Reading a nanobody interface on a DUF6908 protein

The starting design is a 121-residue nanobody (VHH), modelled with all three CDR loops against a DUF6908 domain-containing protein from Halobacteria. All structures and binding effects described here are computed, not measured.

Target sequence: MNVVREILRAMNIESIDELDINDPVTITVQGYDDLTIERIADCQVSVAHHYVQRGDLMCDPEVVFAIDDDQWIPIEYTQHPLVHKYDKTGLDIDAFLKRWNTNLRNQGFLRAARNNCNRSE

Starting nanobody: QVQLQESGGGLEQPGGSLRLSCATSGVISRFHRIGWYRQAPGKQRELVATFRFSIIIYYADFVEGRFTISRDNAKNTVYLQMNGLRPEDTAVYYCHAQKLLTGVGGSDKYWGQGTQVTVSS

The predicted pose of the binder on its target:
Amino acid sequence: MNVVREILRAMNIESIDELDINDPVTITVQGYDDLTIERIADCQVSVAHHYVQRGDLMCDPEVVFAIDDDQWIPIEYTQHPLVHKYDKTGLDIDAFLKRWNTNLRNQGFLRAARNNCNRSE
Amino acid sequence: QVQLQESGGGLEQPGGSLRLSCATSGVISRFHRIGWYRQAPGKQRELVATFRFSIIIYYADFVEGRFTISRDNAKNTVYLQMNGLRPEDTAVYYCHAQKLLTGVGGSDKYWGQGTQVTVSS
């Protein structure tokens, strides 16, 4: 998912080590569910779309990546409420990730990150 | 803006139980994270248990099945049921909430004042 790395770079985040654990980054593009990028453990990053359904904040999808020597390995996939997959050695979801990467770019999430250099001072 | 108020702390014997409550002024199902941290004397604050995206529950490894996080959306209250208490569980327990920002952003973070839990040796 190279678009996520480009988004983080547009926000002046060059590596996951610069993200605080459990402190997400969010991107809003009108017409699409918000994107959340979050370091959830030392070497794990969550990438998710979220939305509100019946008052509840939900995710569809969420992919958790294990980061191994700058390689992003998908280990967990969730599509609330019915789909959950886990494989600590790597999920076989490359076709989905390629499609998702293309969709995030075409929907304007990278452009939104570039146009708003939202940094804490 | 969001106010968090903990209650239910106190003194207990090893093997005993306590139930912590956190009343919130916000709608708890709309928080990205709502849960519990603790800080023991001389130690850094550490995550105990939290909801994420309303329904995903995380427990720290040291919980070892002894604690259960739950919530009552109608009362805007989150709970921590602590069973099998040990002297090392002695700490101030903080309610923590995190609300996602819109646009290109991060999150707002809220903390309660804390409630003391003491487990005698």

Numbering runs sequentially along each chain, not by an antibody scheme. CDR1 reaches target N22, P24, E38 and the G55–L57 stretch. CDR2 meets target E38 and E62 and a surface around H50 and L57. CDR3 runs along target residues 22–28 and reaches the helical M11 and N116. Each mutant is made from, and compared with, the running best, initially this design. All replacements are in the binder.

1. F53 in CDR2 rests against target T36, A48, H50, L57 and C59. In CDR3, G106 skims target residues 24–26 and S107 lies against target P24. Is the F53L, G106N, S107N mutant predicted to bind more strongly? No, it appears to bind far more weakly, and no reliable pose emerges. Leucine may underfill the ring's site, or the asparagines may crowd CDR3.

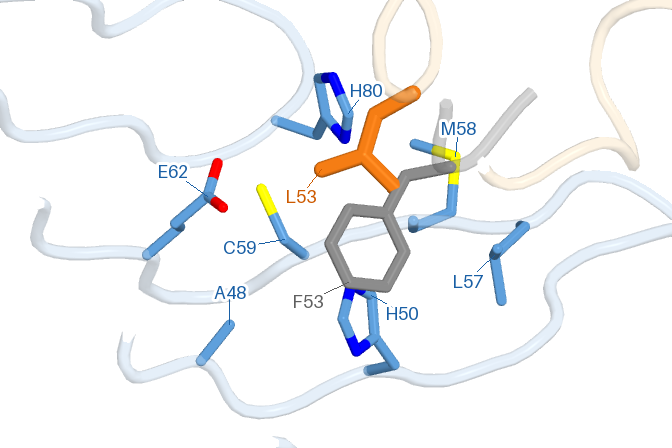
F53L beside target H50, L57 and C59, with the old side chain gray, the new one orange and target residues blue. In every panel, a dashed line is a polar contact in that particular model; the text goes by what most predictions agree on, which may be fewer bonds.

2. In CDR1, S29 hydrogen-bonds to target G55, D56 and L57, while R30 leans on target V52 and G55. Does the S29R, R30K mutant bind less well than the running best? No, it is predicted to bind about as well, and is not kept. R29 forms a salt bridge with target D56 but loses the G55 bond, and K30 makes little contact. Gains and losses may cancel.

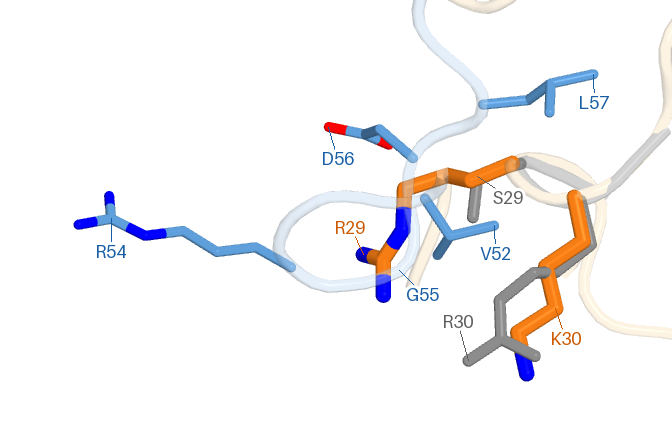
S29R and R30K near target V52, G55, D56 and L57.

3. S54 in CDR2 hydrogen-bonds to the target L57 backbone, and L100 in CDR3 covers target P24, T26 and H50. What is the verdict on S54P with L100T? Strongly detrimental to predicted binding, with the pose left uncertain. Proline lacks a hydroxyl and restricts the backbone, while threonine offers less nonpolar surface than leucine. Either could be responsible.

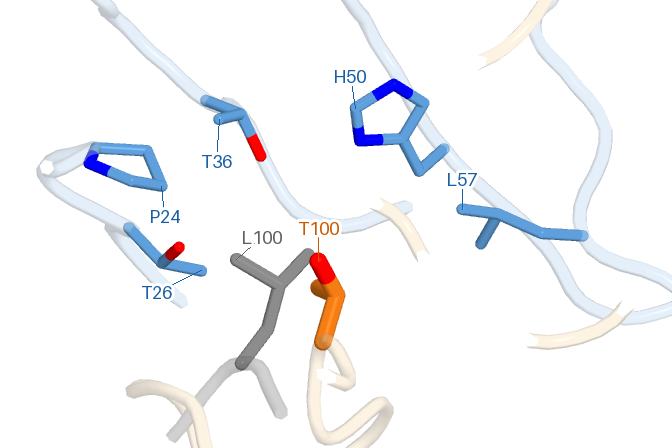
L100T near target P24, T26 and H50.

4. Besides L100 on target P24, T26 and H50, CDR3 has L101, whose backbone bonds to target T26, and V104, nestled against target M11, I27 and N116. Do L100P, L101F and V104T together gain affinity? No, predicted affinity drops sharply and no dependable pose remains. Proline may distort the loop, and threonine brings a hydroxyl to a largely nonpolar site.

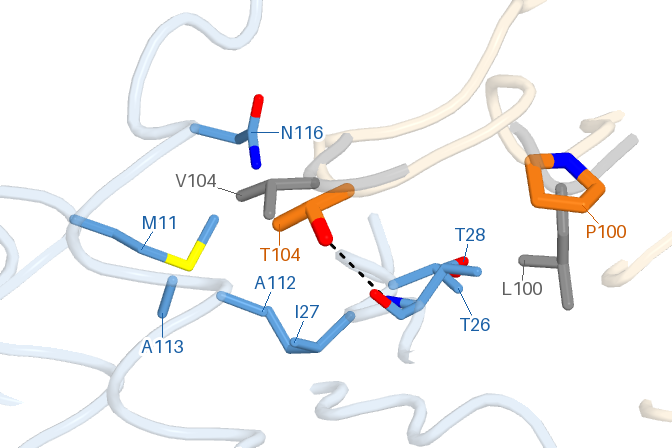
V104T and L100P with target M11, T26, I27 and N116.

5. K99 in CDR3 has no lasting target contact, and L101 bonds to target T26 through its backbone. Does the K99R, L101K mutant lose affinity? No, predicted affinity is preserved, though the running best stays. R99 remains uninvolved and K101 keeps the bond, probably because a backbone interaction asks little of the side chain.

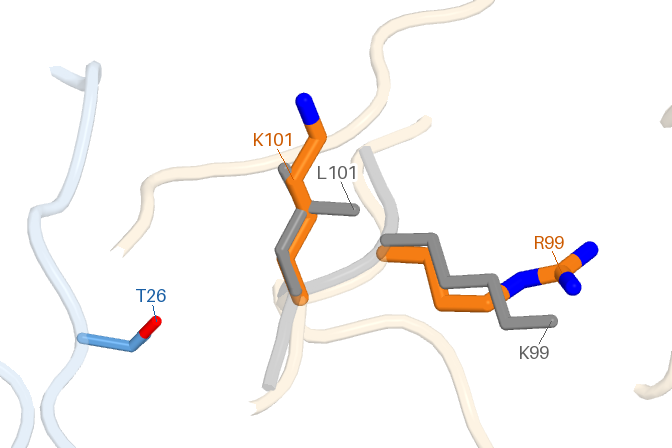
L101K and K99R with target T26.

6. S29 bonds to target residues 55–57, and G106 passes lightly over target residues 24–26. What happens to affinity when S29H and G106I are introduced? Predicted affinity falls, and the model settles on no clear pose. Since position 29 has accepted arginine, bulk alone there is a weak explanation. Branched isoleucine may fit poorly where glycine lay, but neither replacement is isolated.

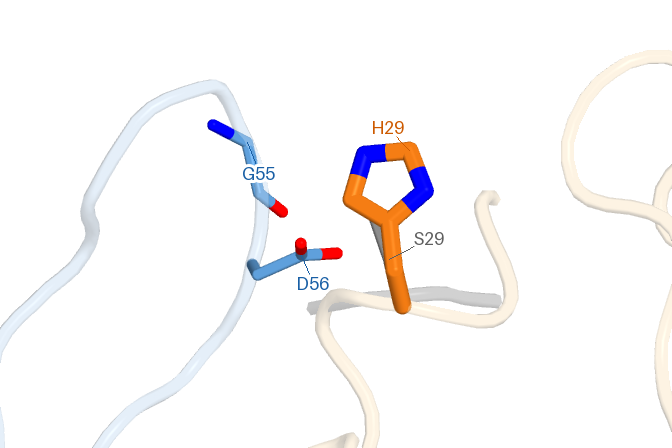
S29H beside target G55 and D56.

7. R33 in CDR1 hydrogen-bonds to target N22 and forms a salt bridge with target E38. F53 lies on the target's H50 and L57 surface, and G105 in CDR3 bonds through its backbone to target T26. Is the R33K, F53L, G105Y mutant predicted to bind more strongly? No, it appears far weaker and lacks a trustworthy pose. F53L has now appeared in two large losses, although tyrosine could also push CDR3 off the target strand.

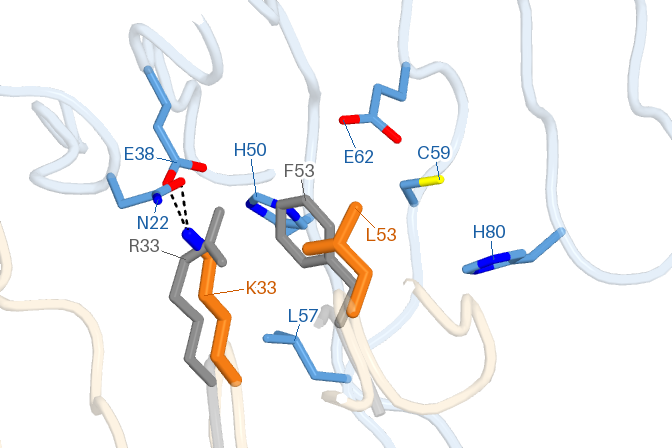
F53L and R33K among target N22, E38, H50 and L57.

8. F53 contacts target T36, A48, H50, L57 and C59, and the L101 backbone bonds to target T26. Does the F53Y, L101Y mutant bind less well? No, predicted binding is comparable, and the running best stands. Y53 trades target T36 for E62 and keeps the rest, while Y101 only grazes T26. Retaining an aromatic ring probably preserves the fit.

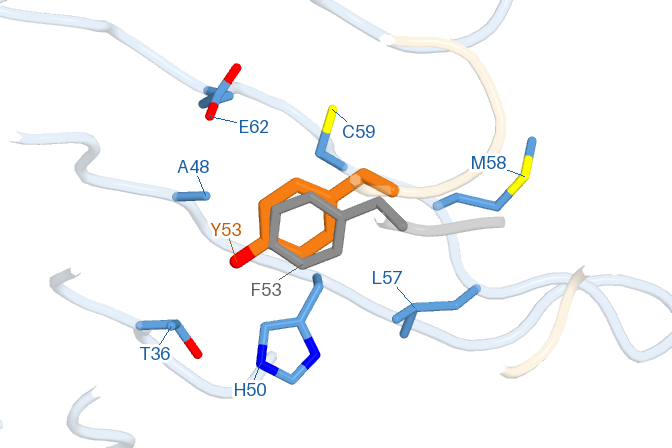
F53Y among target T36, H50, L57 and E62.

9. R52 in CDR2 forms salt bridges with target E38 and E62. L101 bonds to target T26, and T102 brushes target T28 and D34. What is the verdict on R52S, L101N and T102F? Highly detrimental in the prediction, with no convincing pose. Serine cannot pair its charge with two glutamates as arginine does, having none, so R52S is a plausible cause, though the bulky F102 may contribute.

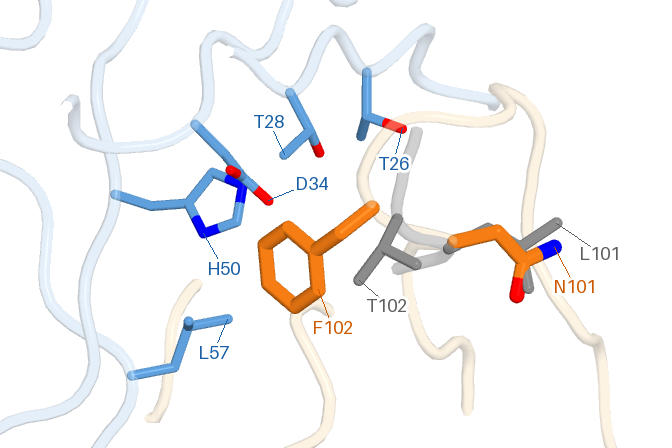
T102F and L101N near target T26, T28 and D34, with the mutant laid onto the earlier design's pose.

10. H32 in CDR1 touches target P24 and hydrogen-bonds to target E38. R33 engages target N22 and E38, and L101 bonds to target T26. Do H32Y, R33Y and L101M together gain affinity? Yes, predicted affinity improves, making this the running best. Y32 keeps its predecessor's contacts and adds target H50 and L57. Y33 lies against and hydrogen-bonds to both N22 and E38, while M101 makes only slight contact. The tyrosines' combination of broad rings and hydroxyls may outweigh the lost salt bridge.

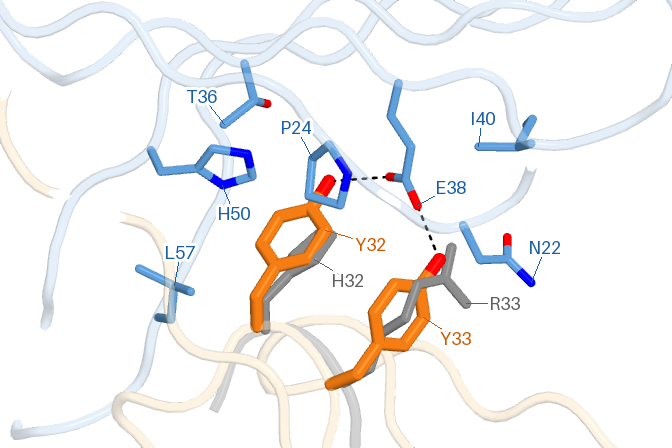
H32Y and R33Y among target N22, P24, E38, H50 and L57.

11. S29 engages target residues 55–57, F31 in CDR1 grazes target L57, and M101 grazes target T26 and T28. Does the S29T, F31W, M101D mutant lose affinity? Yes, much of the predicted affinity is lost. T29 bonds to target G55 and D56 but no longer to the L57 backbone, while W31 and D101 remain peripheral. These small shifts hardly explain the drop, though aspartate may be unwelcome near an acidic target surface.

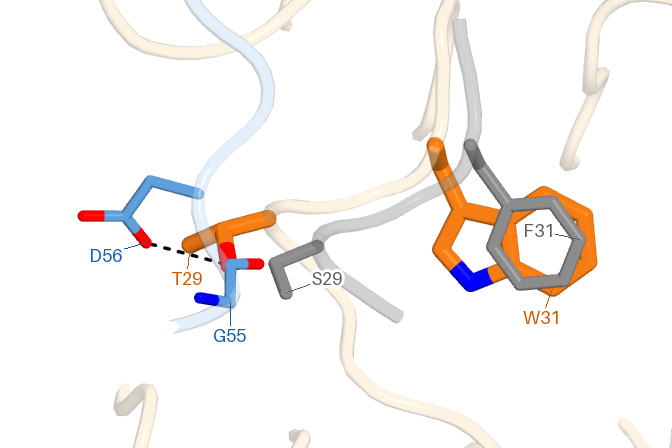
S29T and F31W near target G55 and D56.

12. In CDR2, S54 touches target D56 and bonds to target L57 through both side chain and backbone, while I55 rests on target H80. What happens to affinity with S54A and I55G? Predicted affinity rises, and this mutant becomes the running best. A54 keeps only the backbone bond and binder G55 has no persistent contact, but F53 gains target M58 and L100 regains target H50, lost in mutant 10. Smaller neighbors may let the F53 ring settle better.

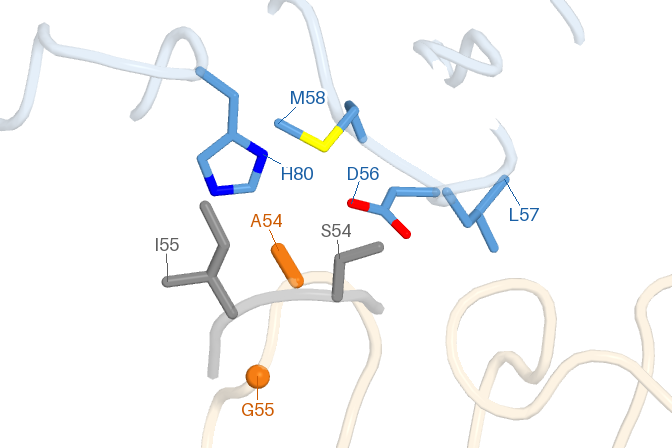
S54A and I55G near target D56, L57, M58 and H80.

13. F53 now spans target H50, L57, M58, C59, E62 and H80, and the G103 backbone in CDR3 bonds to target T28. Is the F53M, G103N mutant predicted to bind more strongly? No, it appears to bind much more weakly. M53 retains only H50 and L57, and N103 loses the T28 bonds. Flexible methionine seems a poor substitute for a flat ring, and the loop may need glycine's freedom of shape.

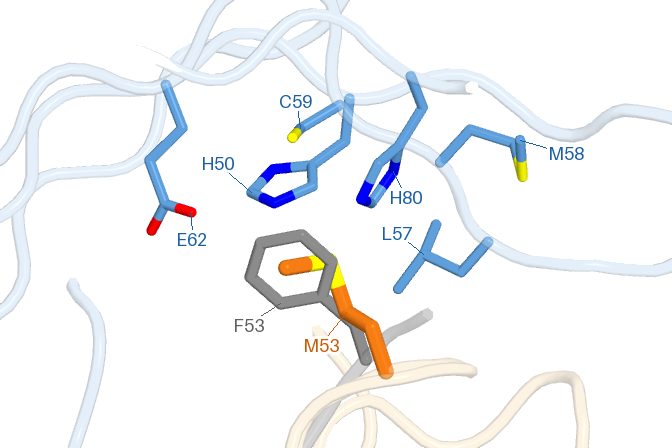
F53M among target H50, L57, M58, C59, E62 and H80.

14. S29 bonds to target residues 55–57, L100 covers target P24, T36 and H50, and G106 skims target residues 24–26. Does the S29T, L100P, G106P mutant bind less well? Yes, far less well in the prediction. T29 keeps all the serine's contacts, but P100 gives up the leucine's packing and P106 stays marginal. The prolines are the likelier cause, although S29T has now accompanied two large losses.

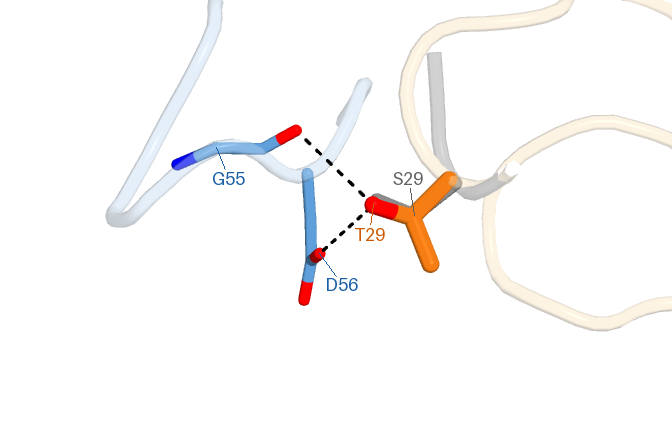
S29T beside target G55 and D56.

15. R30 leans on target V52 and G55, F53 fills its site around target H50 and L57, and K109 in CDR3 forms a salt bridge with target D23. What is the verdict on R30K, F53Y and K109P? Severely detrimental to modelled binding. K30 loses V52, Y53 keeps its packing and adds a hydrogen bond to target E62, and P109 loses the salt bridge. R30K and F53Y were each tolerated in earlier combinations, so suspicion falls on K109P, which also restricts the backbone.

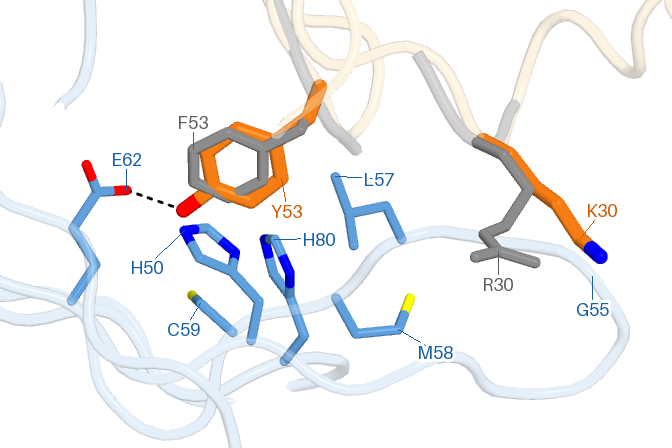
F53Y and R30K with target H50, G55, L57 and E62.

16. F31 grazes target L57. In CDR3, Q98 hydrogen-bonds to the target N22 backbone and T102 brushes target T28. Do F31L, Q98L and T102S together gain affinity? Yes, predicted affinity improves, and all three are kept. L98 exchanges the hydrogen bond for packing on target P24, and binder S107 shifts its bond from target D23 to the P24 backbone. L31 and S102 remain peripheral. Leucine against proline's nonpolar ring is a plausible source of the gain, though it is not tested alone.

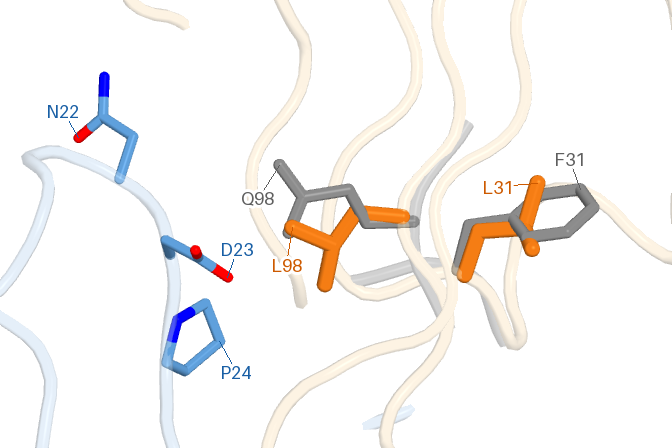
Q98L and F31L near target N22, D23 and P24.

Mutant 16 is the best design overall, with a confidently modelled interface and predicted binding far better than the start. It carries F31L, H32Y, R33Y, S54A, I55G, Q98L, L101M and T102S.

Final nanobody: QVQLQESGGGLEQPGGSLRLSCATSGVISRLYYIGWYRQAPGKQRELVATFRFAGIIYYADFVEGRFTISRDNAKNTVYLQMNGLRPEDTAVYYCHALKLMSGVGGSDKYWGQGTQVTVSS

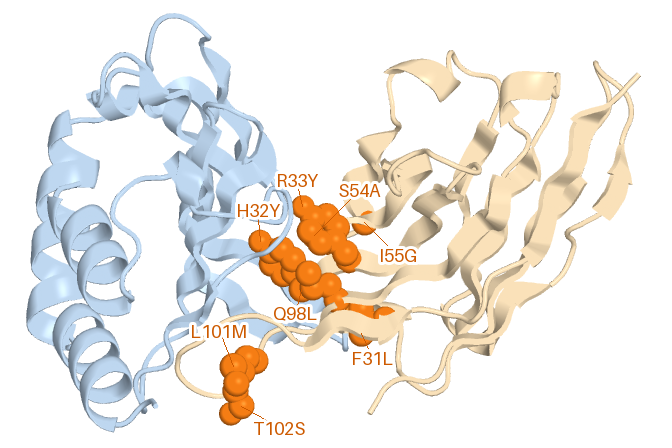
The final complex, with the target pale blue, the binder pale orange and side chains that differ from the start as orange spheres.

Because every mutant combines replacements, the preferences of single positions are inferred. The predictions favor an aromatic ring at binder position 53, against target H50 and L57–C59, with small residues at 54 and 55. They favor binder R52 between target E38 and E62, tyrosines at 32 and 33 around target E38, and K109 opposite target D23. In CDR1, S29 and R30 hold the target's V52–L57 stretch.

In CDR3, the predictions favor leucines at 98 and 100 on target P24, valine at 104 against target M11 and I27, and glycines at 103, 105 and 106 along the target's T26–T28 stretch. Binder position 101 accepts varied side chains, though asparagine and aspartate appear only in large losses. The changes to avoid are nonaromatic residues at 53, loss of the charges at 52 or 109, larger residues in place of the CDR3 glycines, and prolines in the contacting loops.